Q: The target is a DUF6957 domain-containing protein, possibly a single domain of it: MSNIDVQDIIGPSAVMQGSSVELHEAIRITKERFPGQSFCVVEDWVWLDLDAPDLITEELASEGQQPVMLLVFNALYDSSSSANHHWFRSTPLVEFNDGMFFLTAYKLYVLLGPGRRKTMSLSAVVRLF

The starting design is a 63-residue minibinder: GILAVFFEDGDYVIYLKLKGIFVFAHIHKDSNEPTFDEEAFTKEEVKEIKKIIRDKARELNAQ

In silico complex, binder last:
């Protein structure tokens, strides 16, 4: 599904602030605080609070995870060097720190600039593919 | 293993957990191919996940 189609499905959302630091500073800070960790510095993102069945929320909690996912429309830097210019979604949130570090079991996402925040059902998010 | 299966708008939505990793997938009724965030998994994990989902879909469709 194209970026334009996904943006239409998301629709109106609340504004949520990420970090105002510049890209180079974000990379420097992230390397210092999370040495050796794979990370992606992103803008044009959406914080999705997931409306999920209780069973799924309980299973997430048992693994230290929350019913929250990220949609990303622009990756400014990827430490893995495997650039992908498509939109993507994260795996569930483990921890959000310092207003910018969106940690997941798979990857760390560093949120820059203003983003959006919206509640969506988990099934609606899954069907965006 | 599979945590839940829902049928919504002609598609199956499948939630599973494999070795502590959550997979949120669906199968379009027209393609029978599972879709999910493959980049979050190794090639071997993707293969295993697809097998689990395809086996379940065959089971559901054999009714």
């Amino acid at each position: 599904m194209s970026n334009i189609d996904v943006q239409d499905i998301i629709g109106p959302s609340a504004v949520m602030q990420g970090s105002s630091v510049e890209l180079h500073e974000a990379i420097r800070i992230t390397k210092e605080r999370f040495p050796g960790q794979s990370f992606c510095v992103v803008e044009d993102w959406v914080w999705l609070d997931l409306d999920a069945p209780d069973l799924i929320t309980e299973e997430l909690a048992s693994e230290g995870q929350q019913p929250v996912m990220l949609l990303v429309f622009n990756a400014l830097y990827d430490s893995s060097s495997s650039a992908n210019h498509h939109w993507f979604r994260s795996t569930p949130l483990v921890e959000f720190n310092d207003g910018m570090f969106f940690l997941t079991a798979y990857k760390l996402y560093v949120l820059l600039g203003p983003g959006r925040r919206k509640t969506m059902s988990l099934s609606a998010v899954v069907r965006l593919f | 293993g599979i945590l839940a299966v829902f049928f919504e708008d002609g598609d199956y939505v499948i939630y599973l957990k494999l070795k502590g990793i959550f997979v949120f997938a669906h199968i379009h009724k027209d393609s029978n191919e599972p879709t999910f965030d493959e980049e979050a998994f190794t090639k071997e994990e993707v293969k295993e996940i697809k097998k689990i989902i395809r086996d379940k879909a065959r089971e559901l469709n054999a009714q």

How does it sit on the target?

A: It presents three strands. Binder L3 and Y15 lie against target I56, binder K17 and F22 meet target E59 and E63, and binder F24 sits among target M69, P92, L122 and V126. Binder E8, D9, D11 and H26 gather around target R127, while a binder loop reaches target R89, Y106 and F129. All structures and outcomes here are computed, so experiments might show something different.

Q: Binder K17 forms salt bridges with target E59 and E63. Would you classify K17Q as affinity-enhancing, affinity-reducing or neutral?

A: Strongly affinity-reducing, by prediction, so the starting design stays the current lead. The mutant cannot be placed reliably on the target. Glutamine is polar but uncharged, and the two glutamates probably need a positive partner.

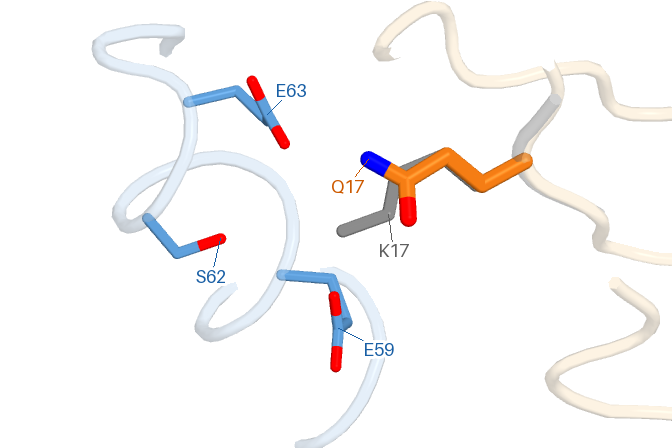
K17Q laid onto the earlier design's pose near target E59, S62 and E63, with the old side chain gray, the new one orange and target residues blue. The close-ups each come from a single predicted structure, whose polar contacts are dashed; some don't hold up in repeat predictions, and the text doesn't count them.

Q: Binder H26, on the third strand, rests against target V126 and R127. What does H26K do to binding?

A: It greatly weakens predicted binding, and no dependable arrangement emerges. A likely reason is that lysine gives up a flat ring and brings positive charge close to the target's arginine.

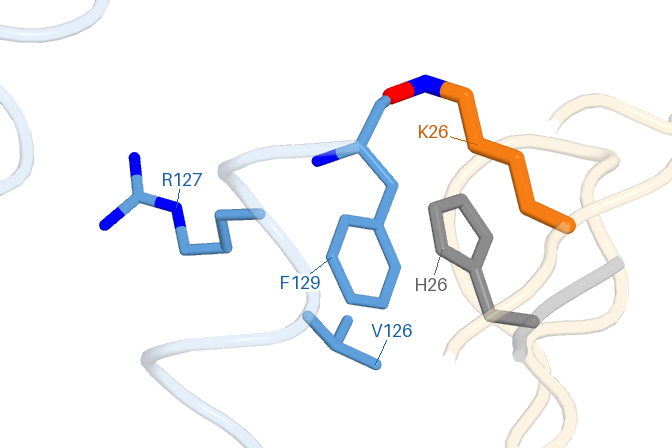
H26K with target V126, R127 and F129.

Q: Binder E39, in a loop, hydrogen-bonds through its backbone to target Y106. How does E39D compare with the current lead?

A: It matches the lead closely in predicted affinity and is not kept. Aspartate makes the same bond, which presumably cares little about side-chain length because it comes from the backbone.

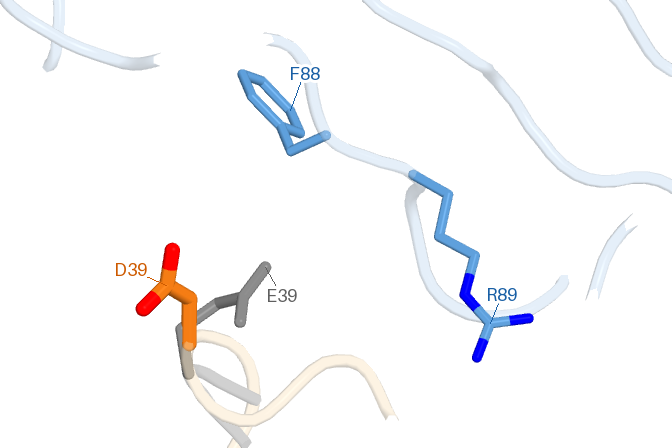
E39D with target F88 and R89.

Q: Back at binder K17, the partner of target E59 and E63, does K17N improve affinity?

A: No, predicted affinity drops sharply, and the binder has no clear placement. Two neutral amides of different lengths fare alike, which suggests that lysine's charge, perhaps together with its reach, is what counts.

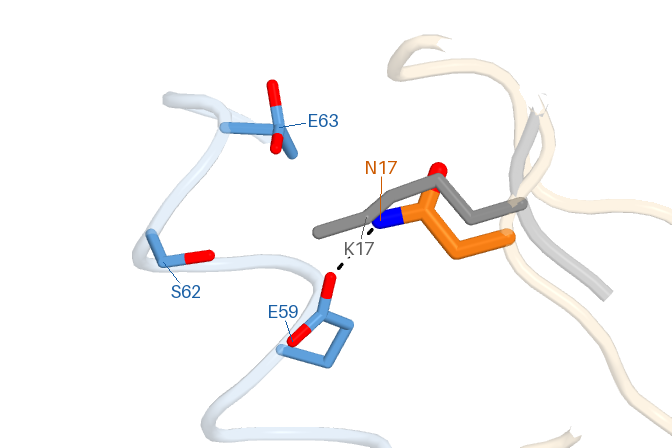
K17N with target E59, S62 and E63.

Q: Binder F6, on the first strand, leans on target P53. Does the F6E mutant gain or lose affinity?

A: It gains a great deal of predicted affinity and becomes the current lead. The glutamate only grazes target P53 and S123, but other contacts shift. Binder E8 settles against target R127, and binder V13 against target S123 and V126. Binder Y15 leaves target P53, while target R89 loses its backbone hydrogen bond with binder F24 and its packing with binder D37. The benefit may come from this closer seating on the target helix carrying S123.

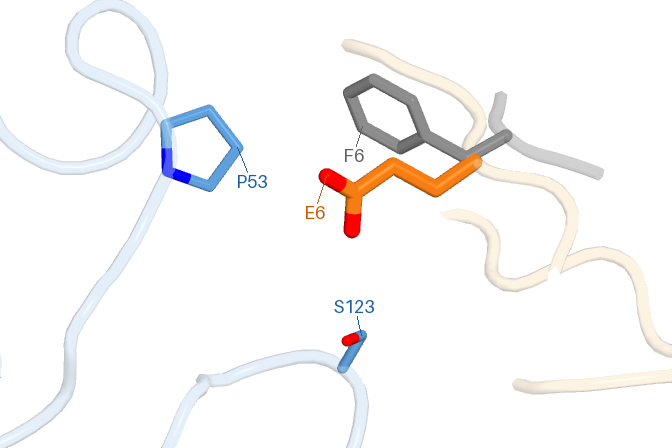
F6E with target P53 and S123.

Q: Binder I21, on the third strand, just brushes target Y106. Would I21T be a gain or a loss?

A: Neither, in the predictions, so isoleucine stays. Threonine adds a hydrogen bond to target Y106, but that may only repay the cost of taking both groups away from water.

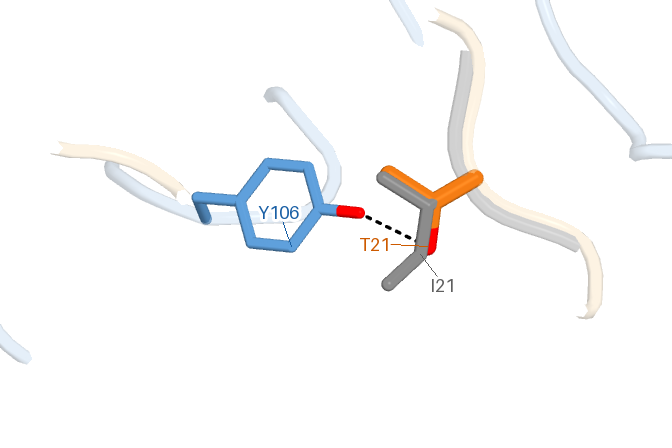
I21T with target Y106.

Q: Binder L3, on the first strand, lies against target I56 and E59. Is L3P enhancing, reducing or neutral for affinity?

A: It is predicted to be severely affinity-reducing, with no trustworthy bound position. Proline lacks both leucine's reach and a backbone amide hydrogen, so it probably sacrifices a hydrophobic contact and disturbs the strand at once.

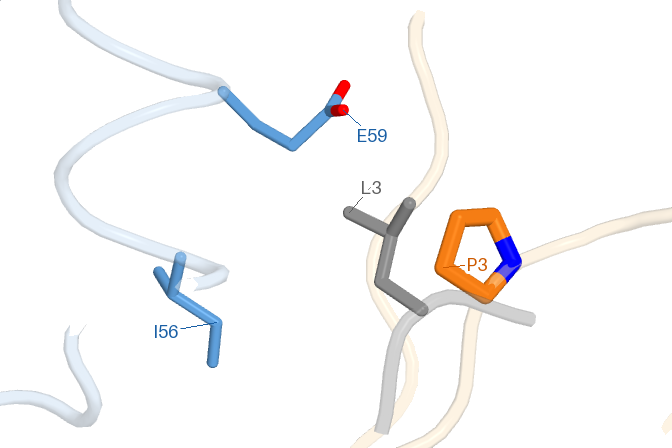
L3P with target I56 and E59.

Q: Binder A25, on the third strand, hardly reaches target V126. What does A25M do to binding?

A: It weakens modelled binding greatly. Methionine still only skims that valine. Binder G20, F22 and F24 pick up contacts with target Q65, P92 and R89, respectively, while binder E8, Y15 and H26 give up contacts with target R127, S123 and V126. The extra bulk may tilt the binder away from that helix.

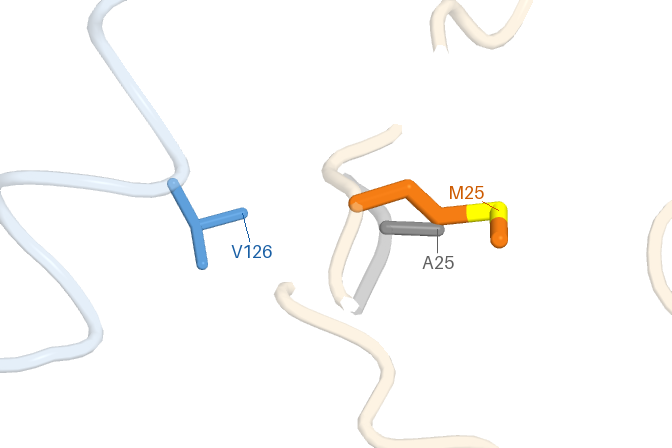
A25M with target V126.

Q: Binder V13, on the second strand, sits against target S123, V126 and R127. How does V13L measure up to the current lead?

A: Its computed affinity is about the same, and valine stays. Leucine keeps target S123 and R127 but not V126. Binder F24 and D37 regain contacts with target R89, while binder E8, Y15 and H26 lose some with target S123 or R127. These changes may roughly cancel.

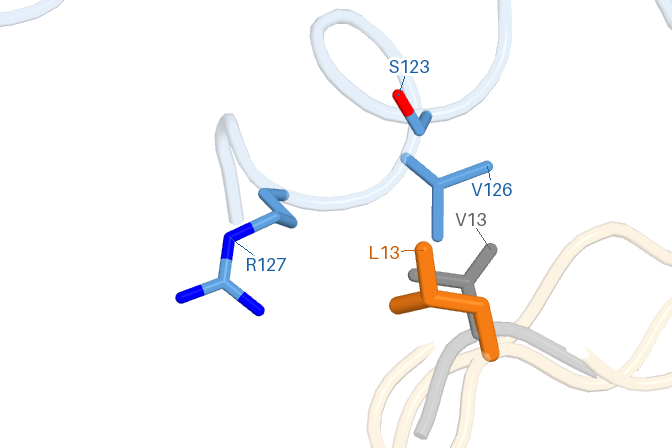
V13L with target S123, V126 and R127.

Q: Binder D37, in a loop, now makes only glancing contact with target R89 and F129. Does D37E improve affinity?

A: No, predicted affinity is steady, and the mutation is left out. The longer side chain lies against target R89, to which binder F24 regains its backbone bond. Binder D11 loses its packing with target R127, however, and binder Y15 its bond to target S123, apparently an even trade.

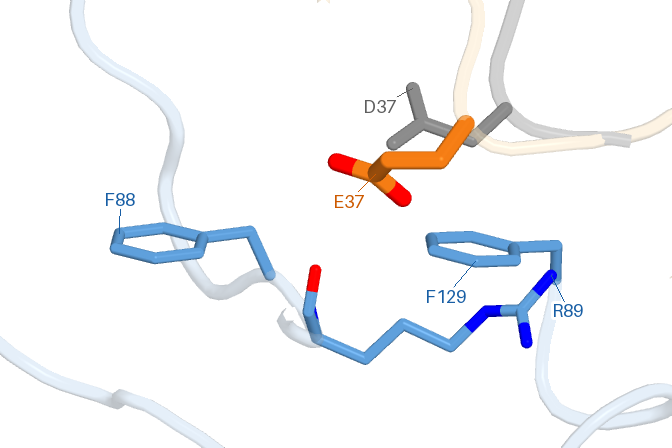
D37E with target F88, R89 and F129.

Q: Binder F24 nestles among target M69, P92, L122 and V126. Does F24W gain or lose affinity?

A: It loses predicted affinity. Tryptophan keeps those neighbours and adds target L50 and L60, but binder E8 no longer rests on target R127, nor binder F22 on target Q65. The hydrophobic pocket probably takes the larger ring only at a cost to the surrounding fit, so touching more residues need not help.

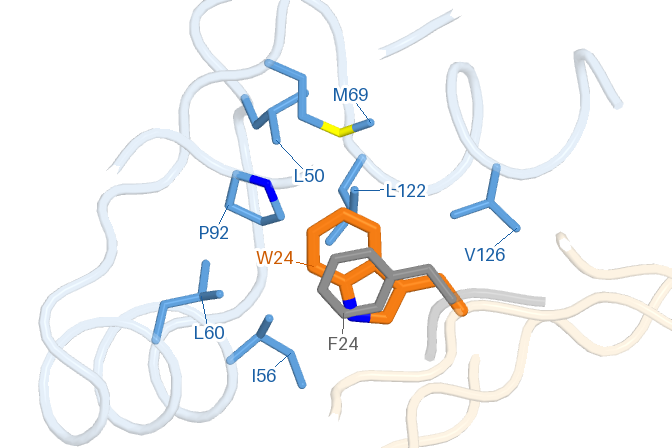
F24W with target L50, L60, M69, P92, L122 and V126.

Q: Binder A40, in a loop, has no consistent target contact in the current lead. Would A40H be a gain or a loss?

A: A predicted gain, so A40H joins F6E in the current lead. Histidine lies against target Y106, probably because its ring offers the tyrosine a surface that a methyl group cannot. Binder K17 gives up its packing against target E63, evidently an affordable change.

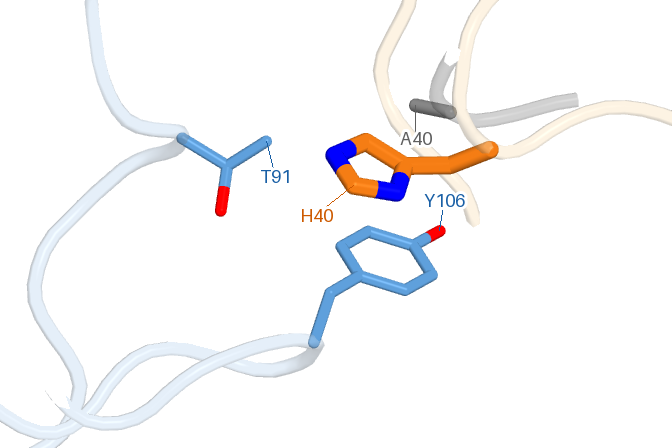
A40H with target T91 and Y106.

Q: Binder L3 still touches target I56 and E59. How would you classify L3Y?

A: As strongly affinity-reducing in the predictions. Tyrosine contacts target L55 and I56 but leaves E59. Binder F7 comes against target S123 and R127, while binder E8 and D11 lose contacts there. The large ring seems to shift the binder. Taken with the proline result, this suggests that the site suits leucine's size and shape.

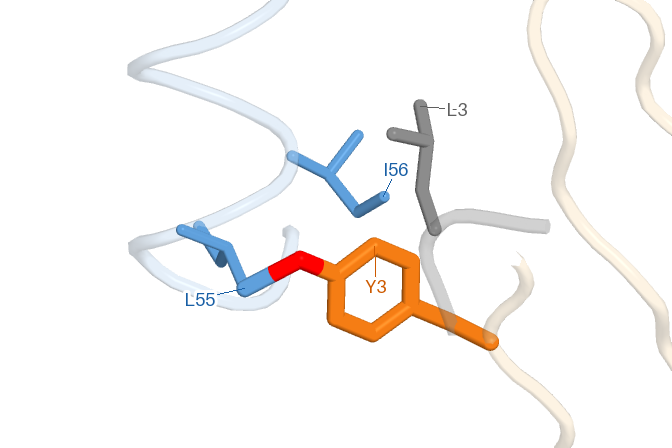
L3Y with target L55 and I56, the old binder laid onto the new pose.

Q: Binder D9, in a loop, forms a salt bridge with target R127. What happens to binding with D9Y?

A: Nothing notable; predicted binding holds steady and aspartate stays. Tyrosine lies along the arginine, perhaps making up for the salt bridge, while binder E8 and D11 still supply negative charge nearby.

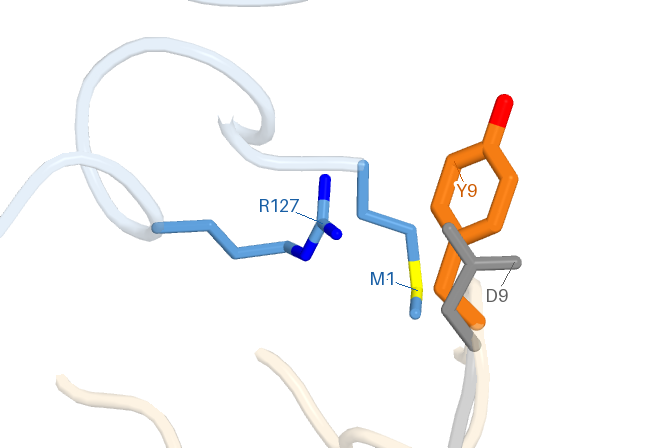
D9Y with target M1 and R127.

Q: Binder H26 contacts target V126 and R127. How does H26Y compare with the current lead?

A: It is a close match in computed affinity and is not adopted. Tyrosine keeps both contacts and adds a hydrogen bond to the backbone of target F129. Since tyrosine is tolerated and lysine is not, a flat, largely uncharged ring appears to be the useful feature.

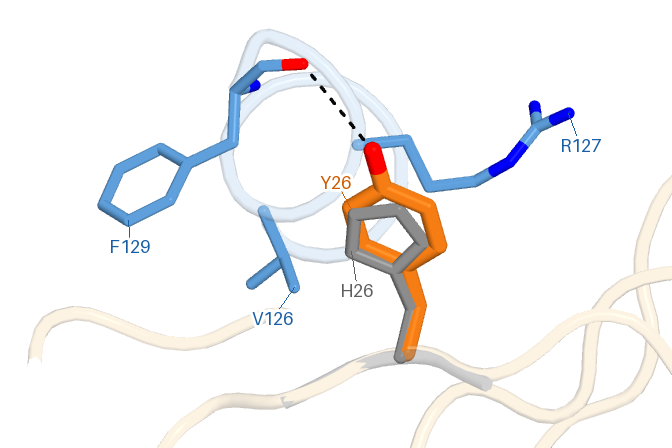
H26Y with target V126, R127 and F129.

Q: Binder V13 faces target S123, V126 and R127, touching each. Does V13E improve affinity?

A: No, expected affinity falls steeply, and no convincing complex forms in the model. Despite the nearby arginine, glutamate probably buries a charge where nonpolar valine or leucine sits comfortably.

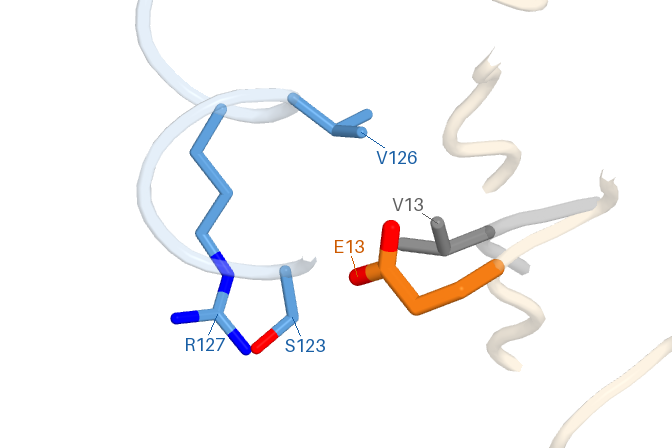
V13E with target S123, V126 and R127.

Q: Binder I21 has only a faint contact with target Y106. Does the I21K mutant gain or lose affinity?

A: It gains predicted affinity, and I21K is carried into the current lead. Lysine's contact with the tyrosine is just as faint, so the contacts do not explain the result. A longer-range effect of charge is possible, and would fit neutral threonine making no difference.

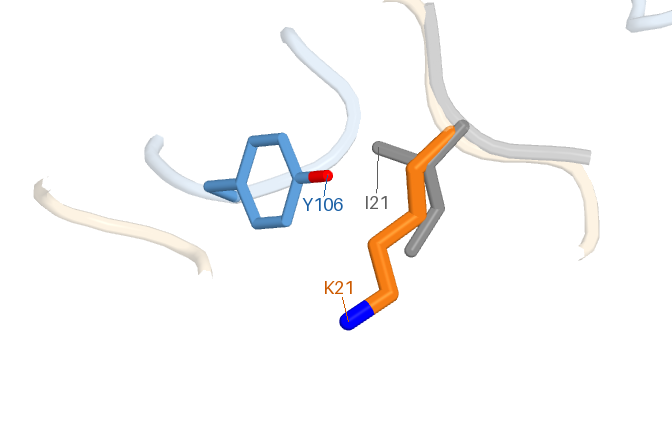
I21K with target Y106.

Q: Binder F22, on the third strand, covers target E59, L60, E63 and Q65. Would F22L be a gain or a loss?

A: A predicted loss, so phenylalanine stays. Leucine reaches only target E59 and L60. Binder A4 also parts from target I56, and binder D37 from target F129. The broad ring is probably needed to span this patch.

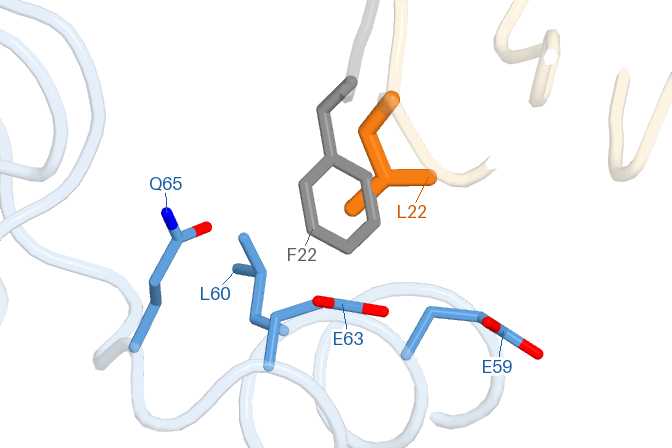
F22L with target E59, L60, E63 and Q65.

Q: Which design ranks best overall?

A: The one carrying F6E, I21K and A40H, which ranks far above the start and has a confidently predicted interface: GILAVEFEDGDYVIYLKLKGKFVFAHIHKDSNEPTFDEEHFTKEEVKEIKKIIRDKARELNAQ

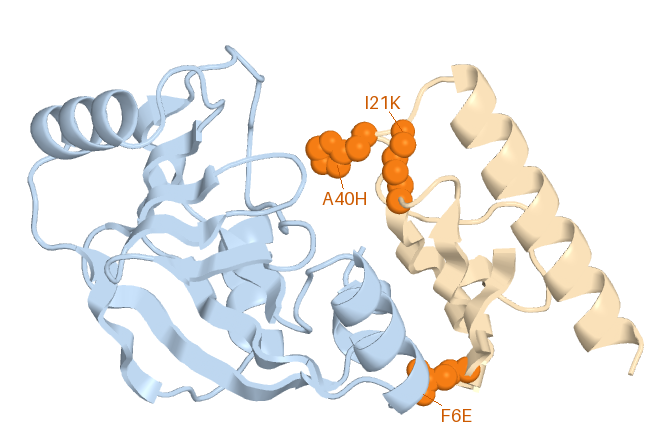
The whole final complex, with the target pale blue, the binder pale orange and the side chains changed by F6E, I21K and A40H as orange spheres.

Q: What does this target want from a binder?

A: The predictions favor a sheet with closely fitted nonpolar side chains: binder L3 against target I56, valine or leucine at binder position 13, binder F22 across target L60 and its neighbours, and binder F24 in the pocket of target M69, P92, L122 and V126. They also favor complementary charges, with binder K17 facing target E59 and E63, and acidic residues around target R127, although binder position 9 accepts tyrosine. Binder position 26 suits histidine or tyrosine. At the binder's margins, they prefer glutamate at 6, lysine at 21 and histidine at 40, the last lying against target Y106.

On the binder, they disfavor neutral amides at 17, lysine at 26, glutamate at 13, proline or tyrosine at 3, extra bulk at 24 or 25, and the smaller leucine at 22. An added contact or hydrogen bond does not by itself raise predicted affinity, so each change is best judged by how the whole sheet sits afterwards.